User: The target is a polymerase nucleotidyl transferase domain-containing protein from the TACK group.

Target sequence: MTSSITVESVILFDSYARNQHGEWSDIDVLVISDKFENMNILERFRLMMEYKVGKIQAFAYTYRELVSMVKKGNPLALSALIEGKPLFLSSRVKRLIERAKQNYYRIGRTWHSK

Starting binder: MSEEERIALQVFRRLGGEEREFRRLYRKYKRKYKDLDPDINFIIIILKIIEEGLIRLRRRKKKKKKKKNN

In silico complex, binder last:
């Protein structure tokens, strides 16, 4: 129900998909919010970059988008959900994390289905 | 305290931040971005709060680096 909650989950992770040029590591943040439902991916990316400060790279998706990403084995979603540090989780995202851990494993930088 | 503010506080505390410092930062960023759409405003605040918390974590890691080869 909590449709009035702007952000339903926040997870820190390392995507391994970003720059390897820096000696310092960036921190990736996955933000899950259904408030993005009416904002396309490019607009979300522009917003995250416009207000970016420091070394944080933010990735914003709705819950339904996150579910789809997990079903497709998206490396960013799997890295965040399986190896990330949750800072705040909704119950349904917590269950999605458990499902992802049951269905995927990583070798090196590559995710494989079980 | 609103539900959104409570979420942001939890995020900051998970990074080792204290509530007094959180309240100062939250007011600062809420004022700074007051002209944005309220939903966007909160998302930006969350990111700023995370950045502030990570600065604290990095300071703790620096203090522990001196133990590496003894």
């Amino acid at each position: 129900m909590t449709s009035s909650i702007t952000v339903e989950s926040v997870i820190l992770f390392d995507s391994y998909a970003r720059n390897q040029h820096g000696e310092w590591s960036d921190i990736d943040v996955l933000v899950i919010s259904d408030k993005f439902e009416n904002m396309n991916i490019l607009e979300r990316f522009r917003l995250m970059m416009e207000y970016k400060v420091g070394k944080i790279q933010a990735f914003a998706y709705t819950y339904r988008e996150l579910v789809s990403m997990v079903k497709k084995g998206n490396p960013l979603a799997l890295s965040a959900l399986i190896e990330g540090k949750p800072l705040f989780l909704s119950s349904r995202v917590k269950r999605l994390i458990e499902r992802a851990k049951q269905n995927y494993y990583r070798i090196g930088r590559t995710w494989h289905s079980k | 305290m609103s539900e959104e503010e409570r979420i942001a506080l939890q995020v900051f505390r998970r990074l080792g931040g204290e509530e007094r410092e959180f309240r100062r930062l939250y007011r600062k960023y809420k004022r700074k971005y007051k002209d944005l759409d309220p939903d966007i405003n909160f998302i930006i605040i969350i990111l700023k709060i995370i950045e502030e918390g990570l600065i604290r974590l990095r300071r703790r890691k620096k203090k522990k680096k001196k133990k590496k080869n003894n």

Model: All structures and binding changes here come from a computational model's assessment of predicted interfaces, not from measurement.

User: What does E4R/I50V/E51A do to the binder?

Model: It is expected to enhance affinity and becomes the best design so far. In helix 1, R4 keeps the hydrogen bond E4 made to target T6. In helix 3, the smaller V50 loosens the packing against target V29, I56 and L87, while A51 keeps target V53 but leaves I56. Binder D37 gains a salt bridge to target K35. Taking a charge off a hydrophobic patch may help, but no mutation can be credited alone.

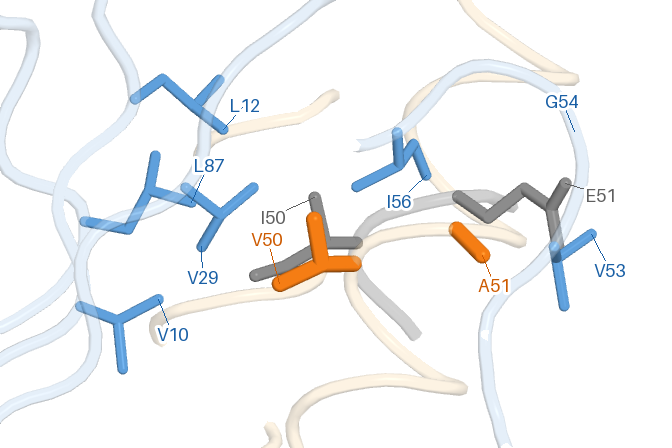
I50V and E51A near target V29, V53, I56 and L87, with old side chains gray, new ones orange and target residues blue. Throughout, dashed lines are the polar contacts of just the one model drawn; only those that persist from model to model count as bonds in the text.

User: What about adding R14N/K48H?

Model: Predicted affinity rises, so both are carried forward in the new best design so far. R14 hydrogen-bonded to the backbone of target P86; the shorter N14 bonds to that of L87, as binder Q10 formerly did. H48 rests on target V53 just as lysine did, and binder L47 gains target V53 and A58. A compact amide may suit this strand's backbone, though the two mutations are not separated.

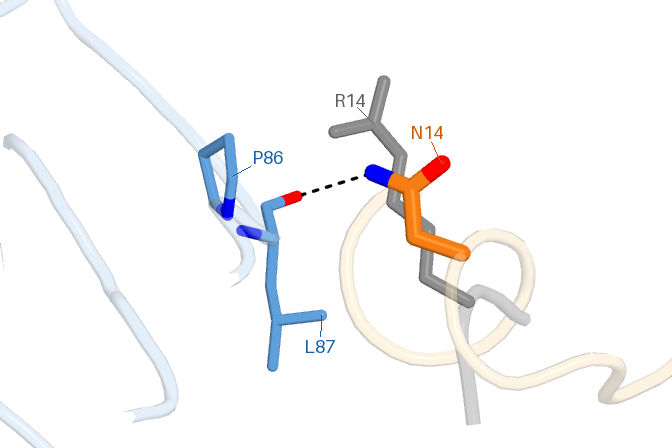
R14N beside target P86 and L87.

User: And V50T/K66L?

Model: The pair is predicted to be tolerated, without displacing the best design so far. V50 by now lies against target I56 and L87, and the similarly shaped but more polar threonine keeps only I56. Binder position 66, far along helix 3, has no lasting target contact with either side chain.

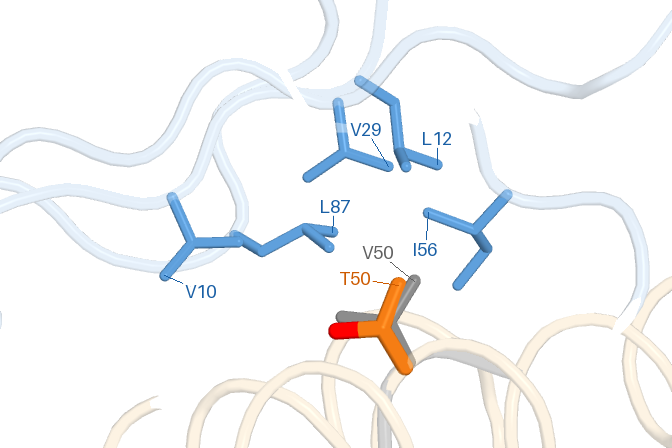
V50T among target V10, L12, V29, I56 and L87.

User: How does R4Y/V11T/I40W fare?

Model: This mutant is a poorer predicted binder. W40 trades target K35 for F36, M39 and M48 while keeping L47, but T11 loses target V10. Y4 touches target T6 without arginine's hydrogen bond, and binder D39 loses its bond to T6 too. Those losses may outweigh the tryptophan's wider reach.

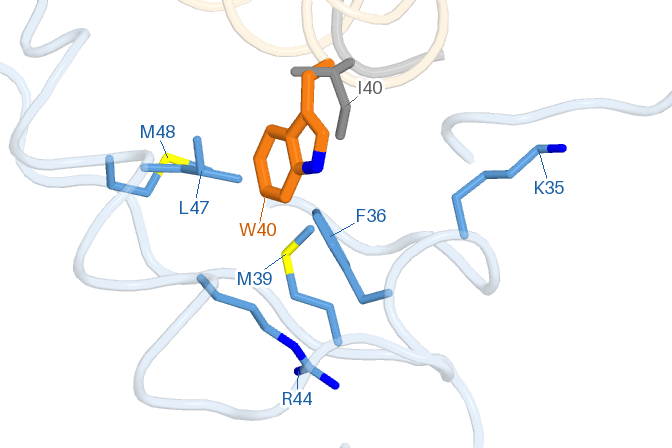
I40W near target K35, F36, M39, L47 and M48.

User: What happens with L15F/F42Y/V50I?

Model: Predicted affinity is essentially unchanged, and the best design so far stays. F15 adds target L12 to its contact with L87, Y42 adds target T6 to V7, and I50 regains target V29, while binder V11 loses target V10. These sites seem to accept somewhat larger side chains without rewarding them.

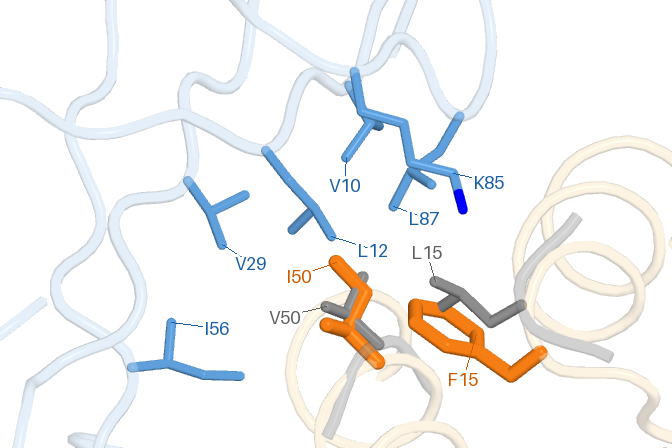
V50I and L15F near target L12, V29, I56 and L87.

User: Does R23K/V50T change anything?

Model: It is level with the best design so far by the score, and is not kept. Binder position 23, in helix 2, makes no steady contact with the target either way. T50 again holds target I56 and releases L87, suggesting that this particular contact is dispensable.

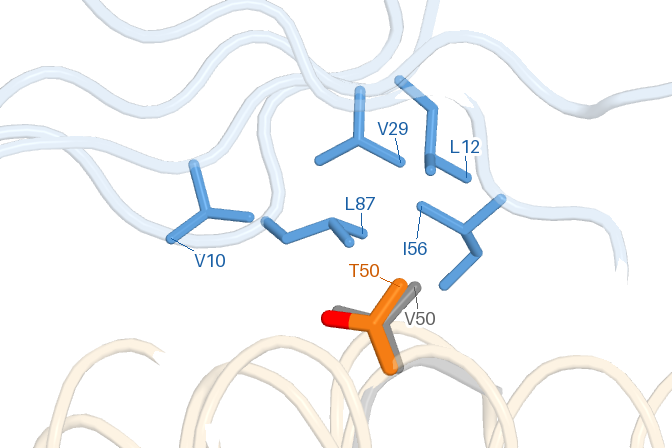
V50T with target V29, I56 and L87.

User: What about I7H/L15E/Y33M?

Model: It is predicted to be severely damaging, and the model cannot place the binder reliably. Before, I7 met target F88, L15 met target L87, and Y33 in helix 2 met target Y51. Putting polar or charged groups on helix 1's hydrophobic face is a plausible cause, but there are no dependable new contacts to inspect.

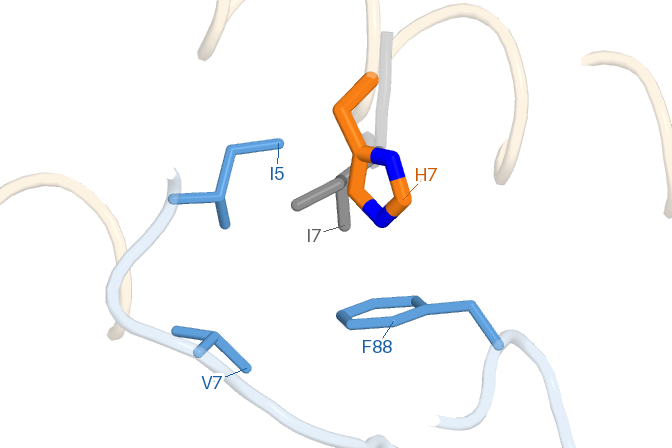
I7H with target I5, V7 and F88.

User: And E3Y/D39E/L47A?

Model: Predicted affinity falls sharply. Y3 moves from target I5 to T6. The longer E39 preserves the salt bridge to target K35 but loses aspartate's hydrogen bond to T6, and A47 keeps target V53 but no longer reaches A58. Helix 3 may thus lose both a polar anchor and hydrophobic bulk.

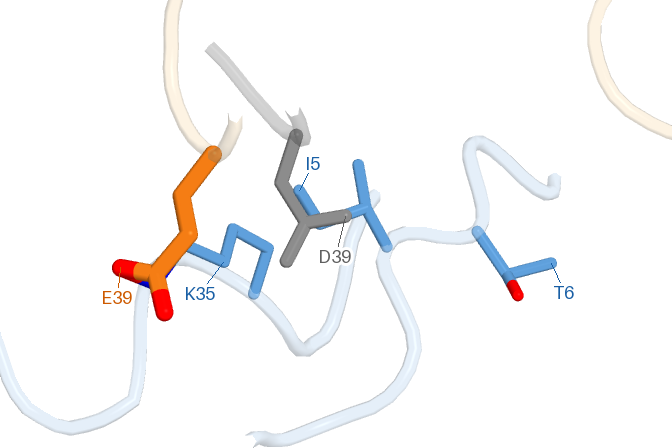
D39E beside target I5, T6 and K35.

User: How about Q10E/I40T?

Model: The predicted effect is neutral, so neither is adopted. E10 lies against target F88 as glutamine did, and T40 retains target L47 while giving up K35. Binder position 40 apparently does not need a large hydrophobic side chain.

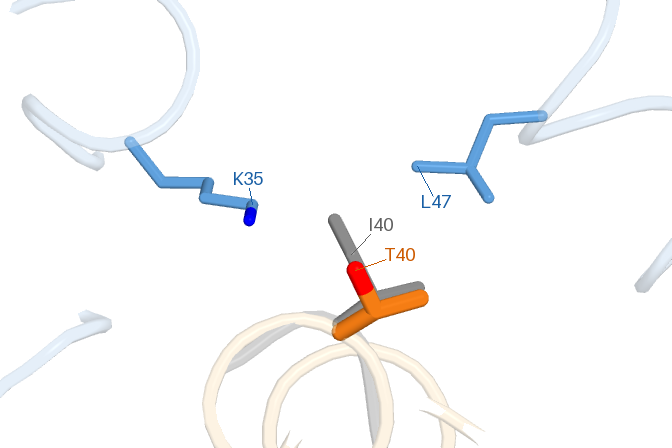
I40T next to target K35 and L47.

User: What does E3R/D37I/L54I do?

Model: This mutant is expected to bind about as well as the best design so far, which stays. R3 still touches target I5 despite the reversed charge, and I54 covers target L12 and I27 as leucine did. In the binder's loop, I37 gives up the salt bridge to target K35, so that bridge seems optional, perhaps because binder D39 also pairs with K35.

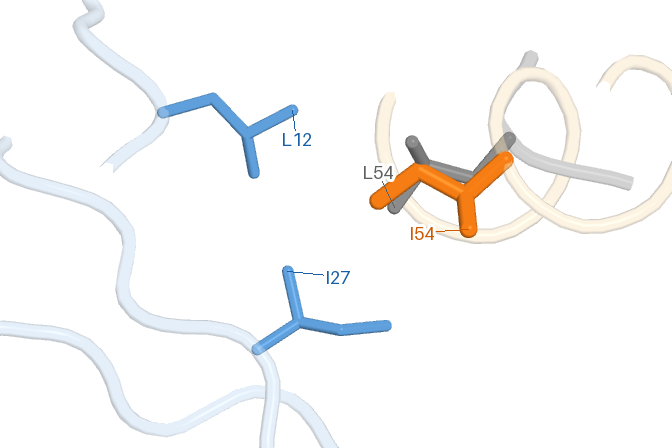
L54I against target L12 and I27.

User: And F42L/L54M?

Model: They are predicted to be tolerated, with no gain to carry forward. L42 keeps phenylalanine's contact with target V7, and M54 keeps target L12 and I27. Both sites appear to accept different sizeable hydrophobic side chains, and position 42 needs no aromatic ring.

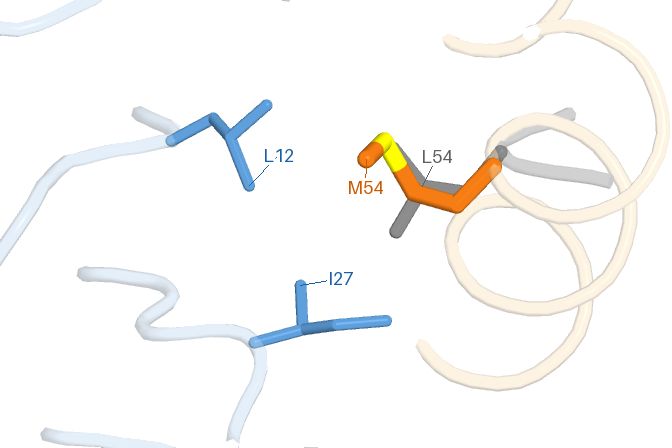
L54M against target L12 and I27.

User: What about R4K/L15R/L36I?

Model: It is far inferior by the score, and the binder shifts on the target. K4 loses the hydrogen bond to target T6 and only grazes V7. Where L15 rested on target L87, R15 brings a positive charge near target K85. I36 keeps target Y51, but binder N14 loses its backbone bond. Charge repulsion may help dislodge helix 1, although it is not isolated here.

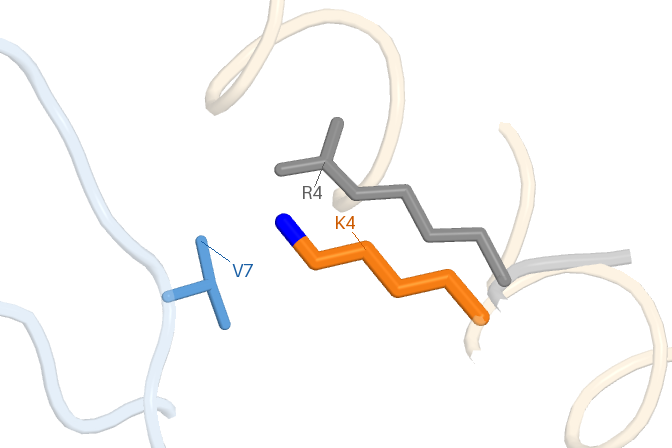
R4K near target V7, with the old binder laid onto the new pose.

User: How does L47V/L54A come out?

Model: It is expected to reduce affinity. L47 sat firmly on target V53 and A58, whereas valine only brushes them and I56. A54 keeps target I27 but loses L12, and binder D39 loses its hydrogen bond to target T6. The shorter side chains probably fill the hydrophobic surface of the target's strands less well.

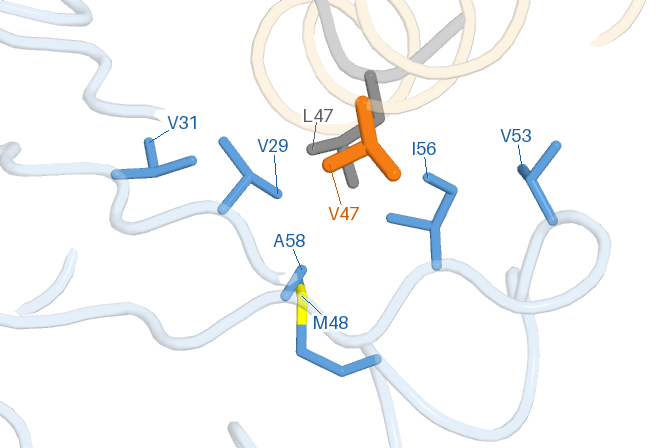
L47V near target V53, I56 and A58.

User: And F42V/I46Y?

Model: Predicted affinity drops steeply, with no trustworthy binding arrangement. F42 covered target V7, and I46, a helical turn away, covered target V10. Valine may be too short for the first site, or tyrosine too bulky for the second, but the pair cannot distinguish these explanations.

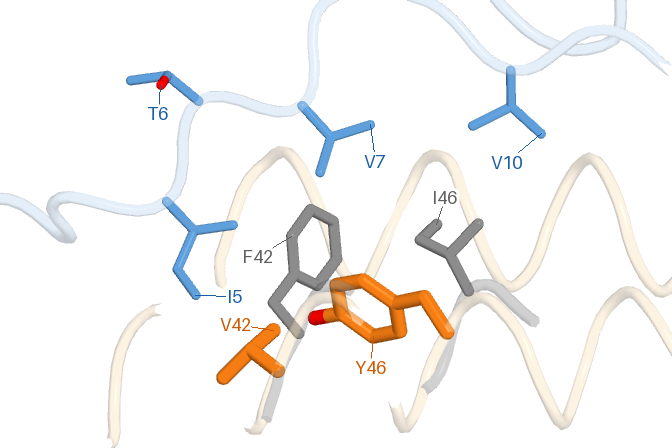
F42V and I46Y with target I5, T6, V7 and V10.

User: What happens with F42A/I43H/L54F?

Model: This is a much poorer predicted binder, and its position on the target is uncertain. Alanine removes most of the side chain that met target V7. Histidine puts a polar ring where I43 met target T6, K35 and F36, and phenylalanine adds bulk where L54 met target L12 and I27. Any of these could spoil the fit of helix 3.

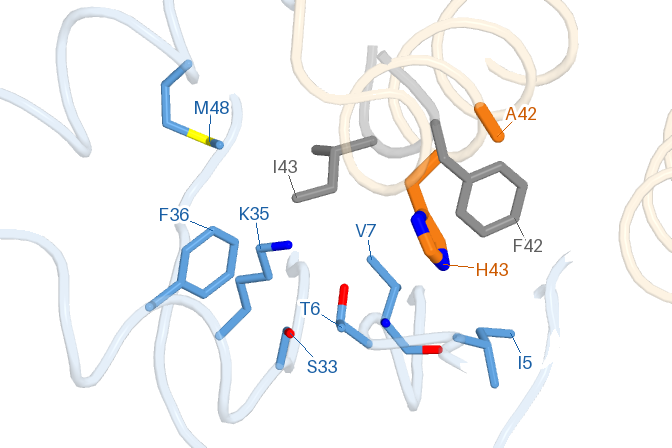
I43H and F42A near target T6, V7, K35 and F36.

User: What about I43M/V50F?

Model: It is expected to reduce affinity greatly, and no reliable complex emerges. Both new residues are hydrophobic, so shape is the likelier problem. Methionine lacks the branching of I43, which fitted beside target F36, and phenylalanine may crowd target I56 and L87, where valine, threonine and isoleucine were all accommodated.

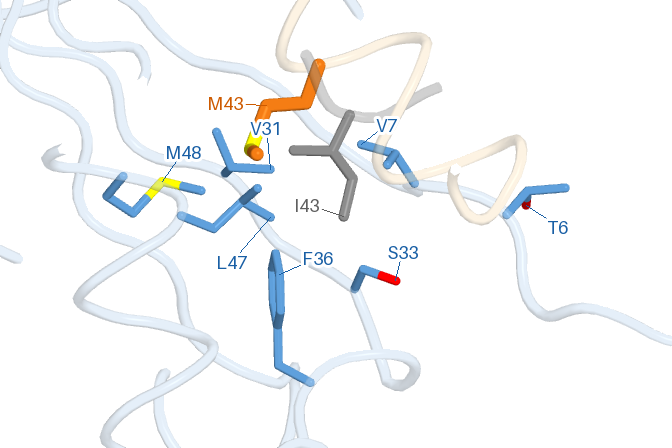
I43M near target T6, V7, V31 and F36.

User: And V11D/L54G?

Model: The pair is predicted to be very damaging, and the binder is repositioned. D11 keeps target L87 and gains a hydrogen bond to the backbone of F88, but loses V10. G54 leaves target L12 and I27 altogether, and binder R4 and N14 lose their hydrogen bonds. The new bond probably cannot repay the lost hydrophobic packing, and glycine may also weaken the helix.

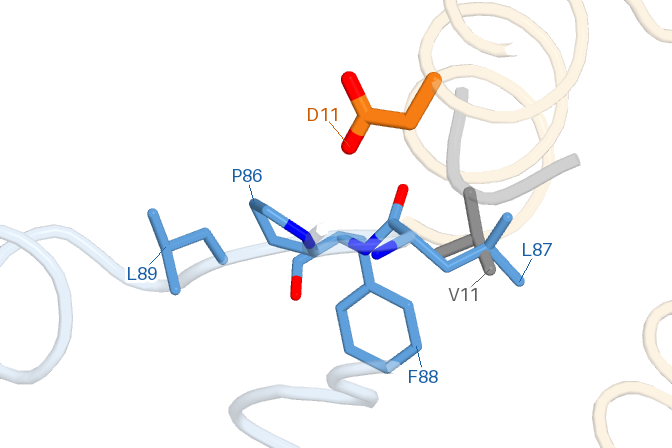
V11D beside target P86, L87, F88 and L89, with the old binder laid onto the new pose.

User: How does Q10H/V11M/I44E fare?

Model: Predicted affinity falls a long way. H10 leaves target F88 and scarcely reaches L87, while M11 adds F88 to valine's contacts. I44 lay against target Y51; E44 hydrogen-bonds to it and forms a salt bridge with target R46, but sits near the like-charged target E50. Binder Y33 and L36 also lose their packing against Y51, so disruption of that cluster may outweigh the new polar bonds.

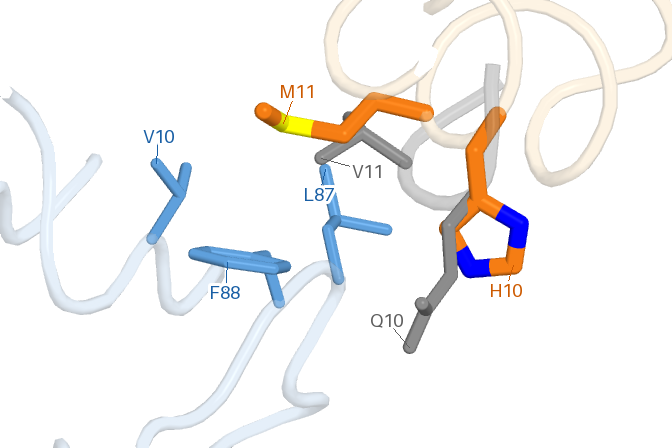
V11M and Q10H near target V10, L87 and F88.

User: What does E3V/I40L/I44L do?

Model: Predicted affinity holds steady, and the best design so far stands. V3 keeps target I5, and L40 has only light contact with target L47 and Y51, having left K35. L44 preserves the packing against Y51, consistent with that site suiting an aliphatic side chain.

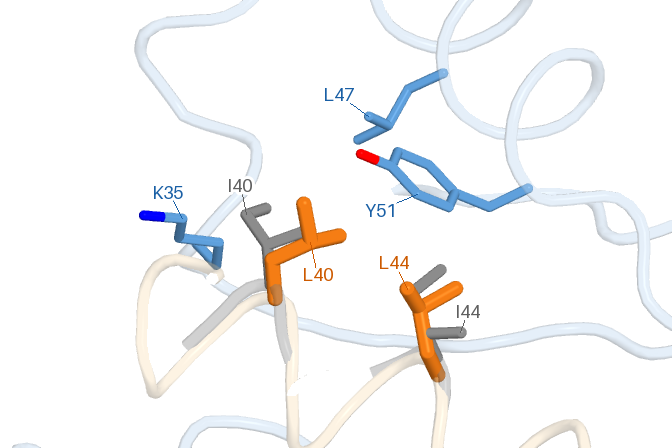
I40L and I44L near target K35, L47 and Y51.

User: Which design is best overall?

Model: It is the starting binder with E4R/R14N/K48H/I50V/E51A, a better predicted binder than the start, with a confidently modelled interface.

Final sequence: MSERERIALQVFRNLGGEEREFRRLYRKYKRKYKDLDPDINFIIIILHIVAEGLIRLRRRKKKKKKKKNN

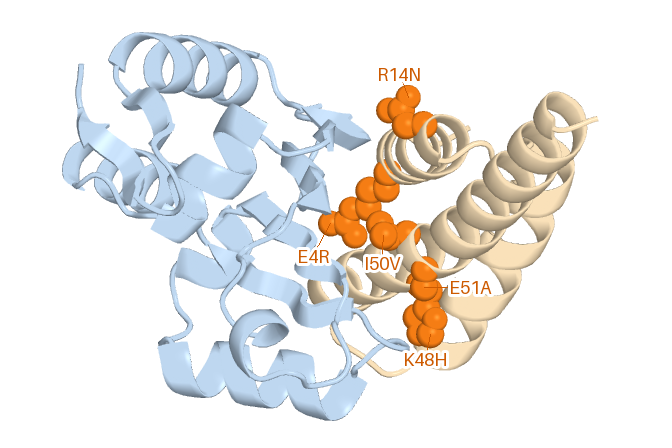
The final complex, with the target pale blue, the binder pale orange and side chains that differ from the start as orange spheres.

User: What does this target want from a binder?

Model: The predictions favor well-fitted hydrophobic side chains on two helices. On binder helix 1, I7, V11 and L15 cover target F88, V10 and L87. On helix 3, I43 meets target F36, I46 meets V10, and L47 meets V53 and A58. Binder position 42 takes phenylalanine, tyrosine or leucine against target V7, position 50 takes valine, isoleucine or threonine against I56, and position 54 takes leucine, isoleucine or methionine against L12 and I27. Binder Y33, L36 and an aliphatic residue at 44 gather around target Y51.

The favored polar contacts are binder R4 and D39 with target T6, and binder N14 with the backbone of target L87. Binder positions 3, 37 and 40 are more permissive.

Most mutations came in groups, so individual blame is uncertain, but the predictions argue against charges at binder positions 11, 15 and 44, markedly smaller side chains at 42, 47 and 54, aromatic rings at 46 and 50, and replacing I43.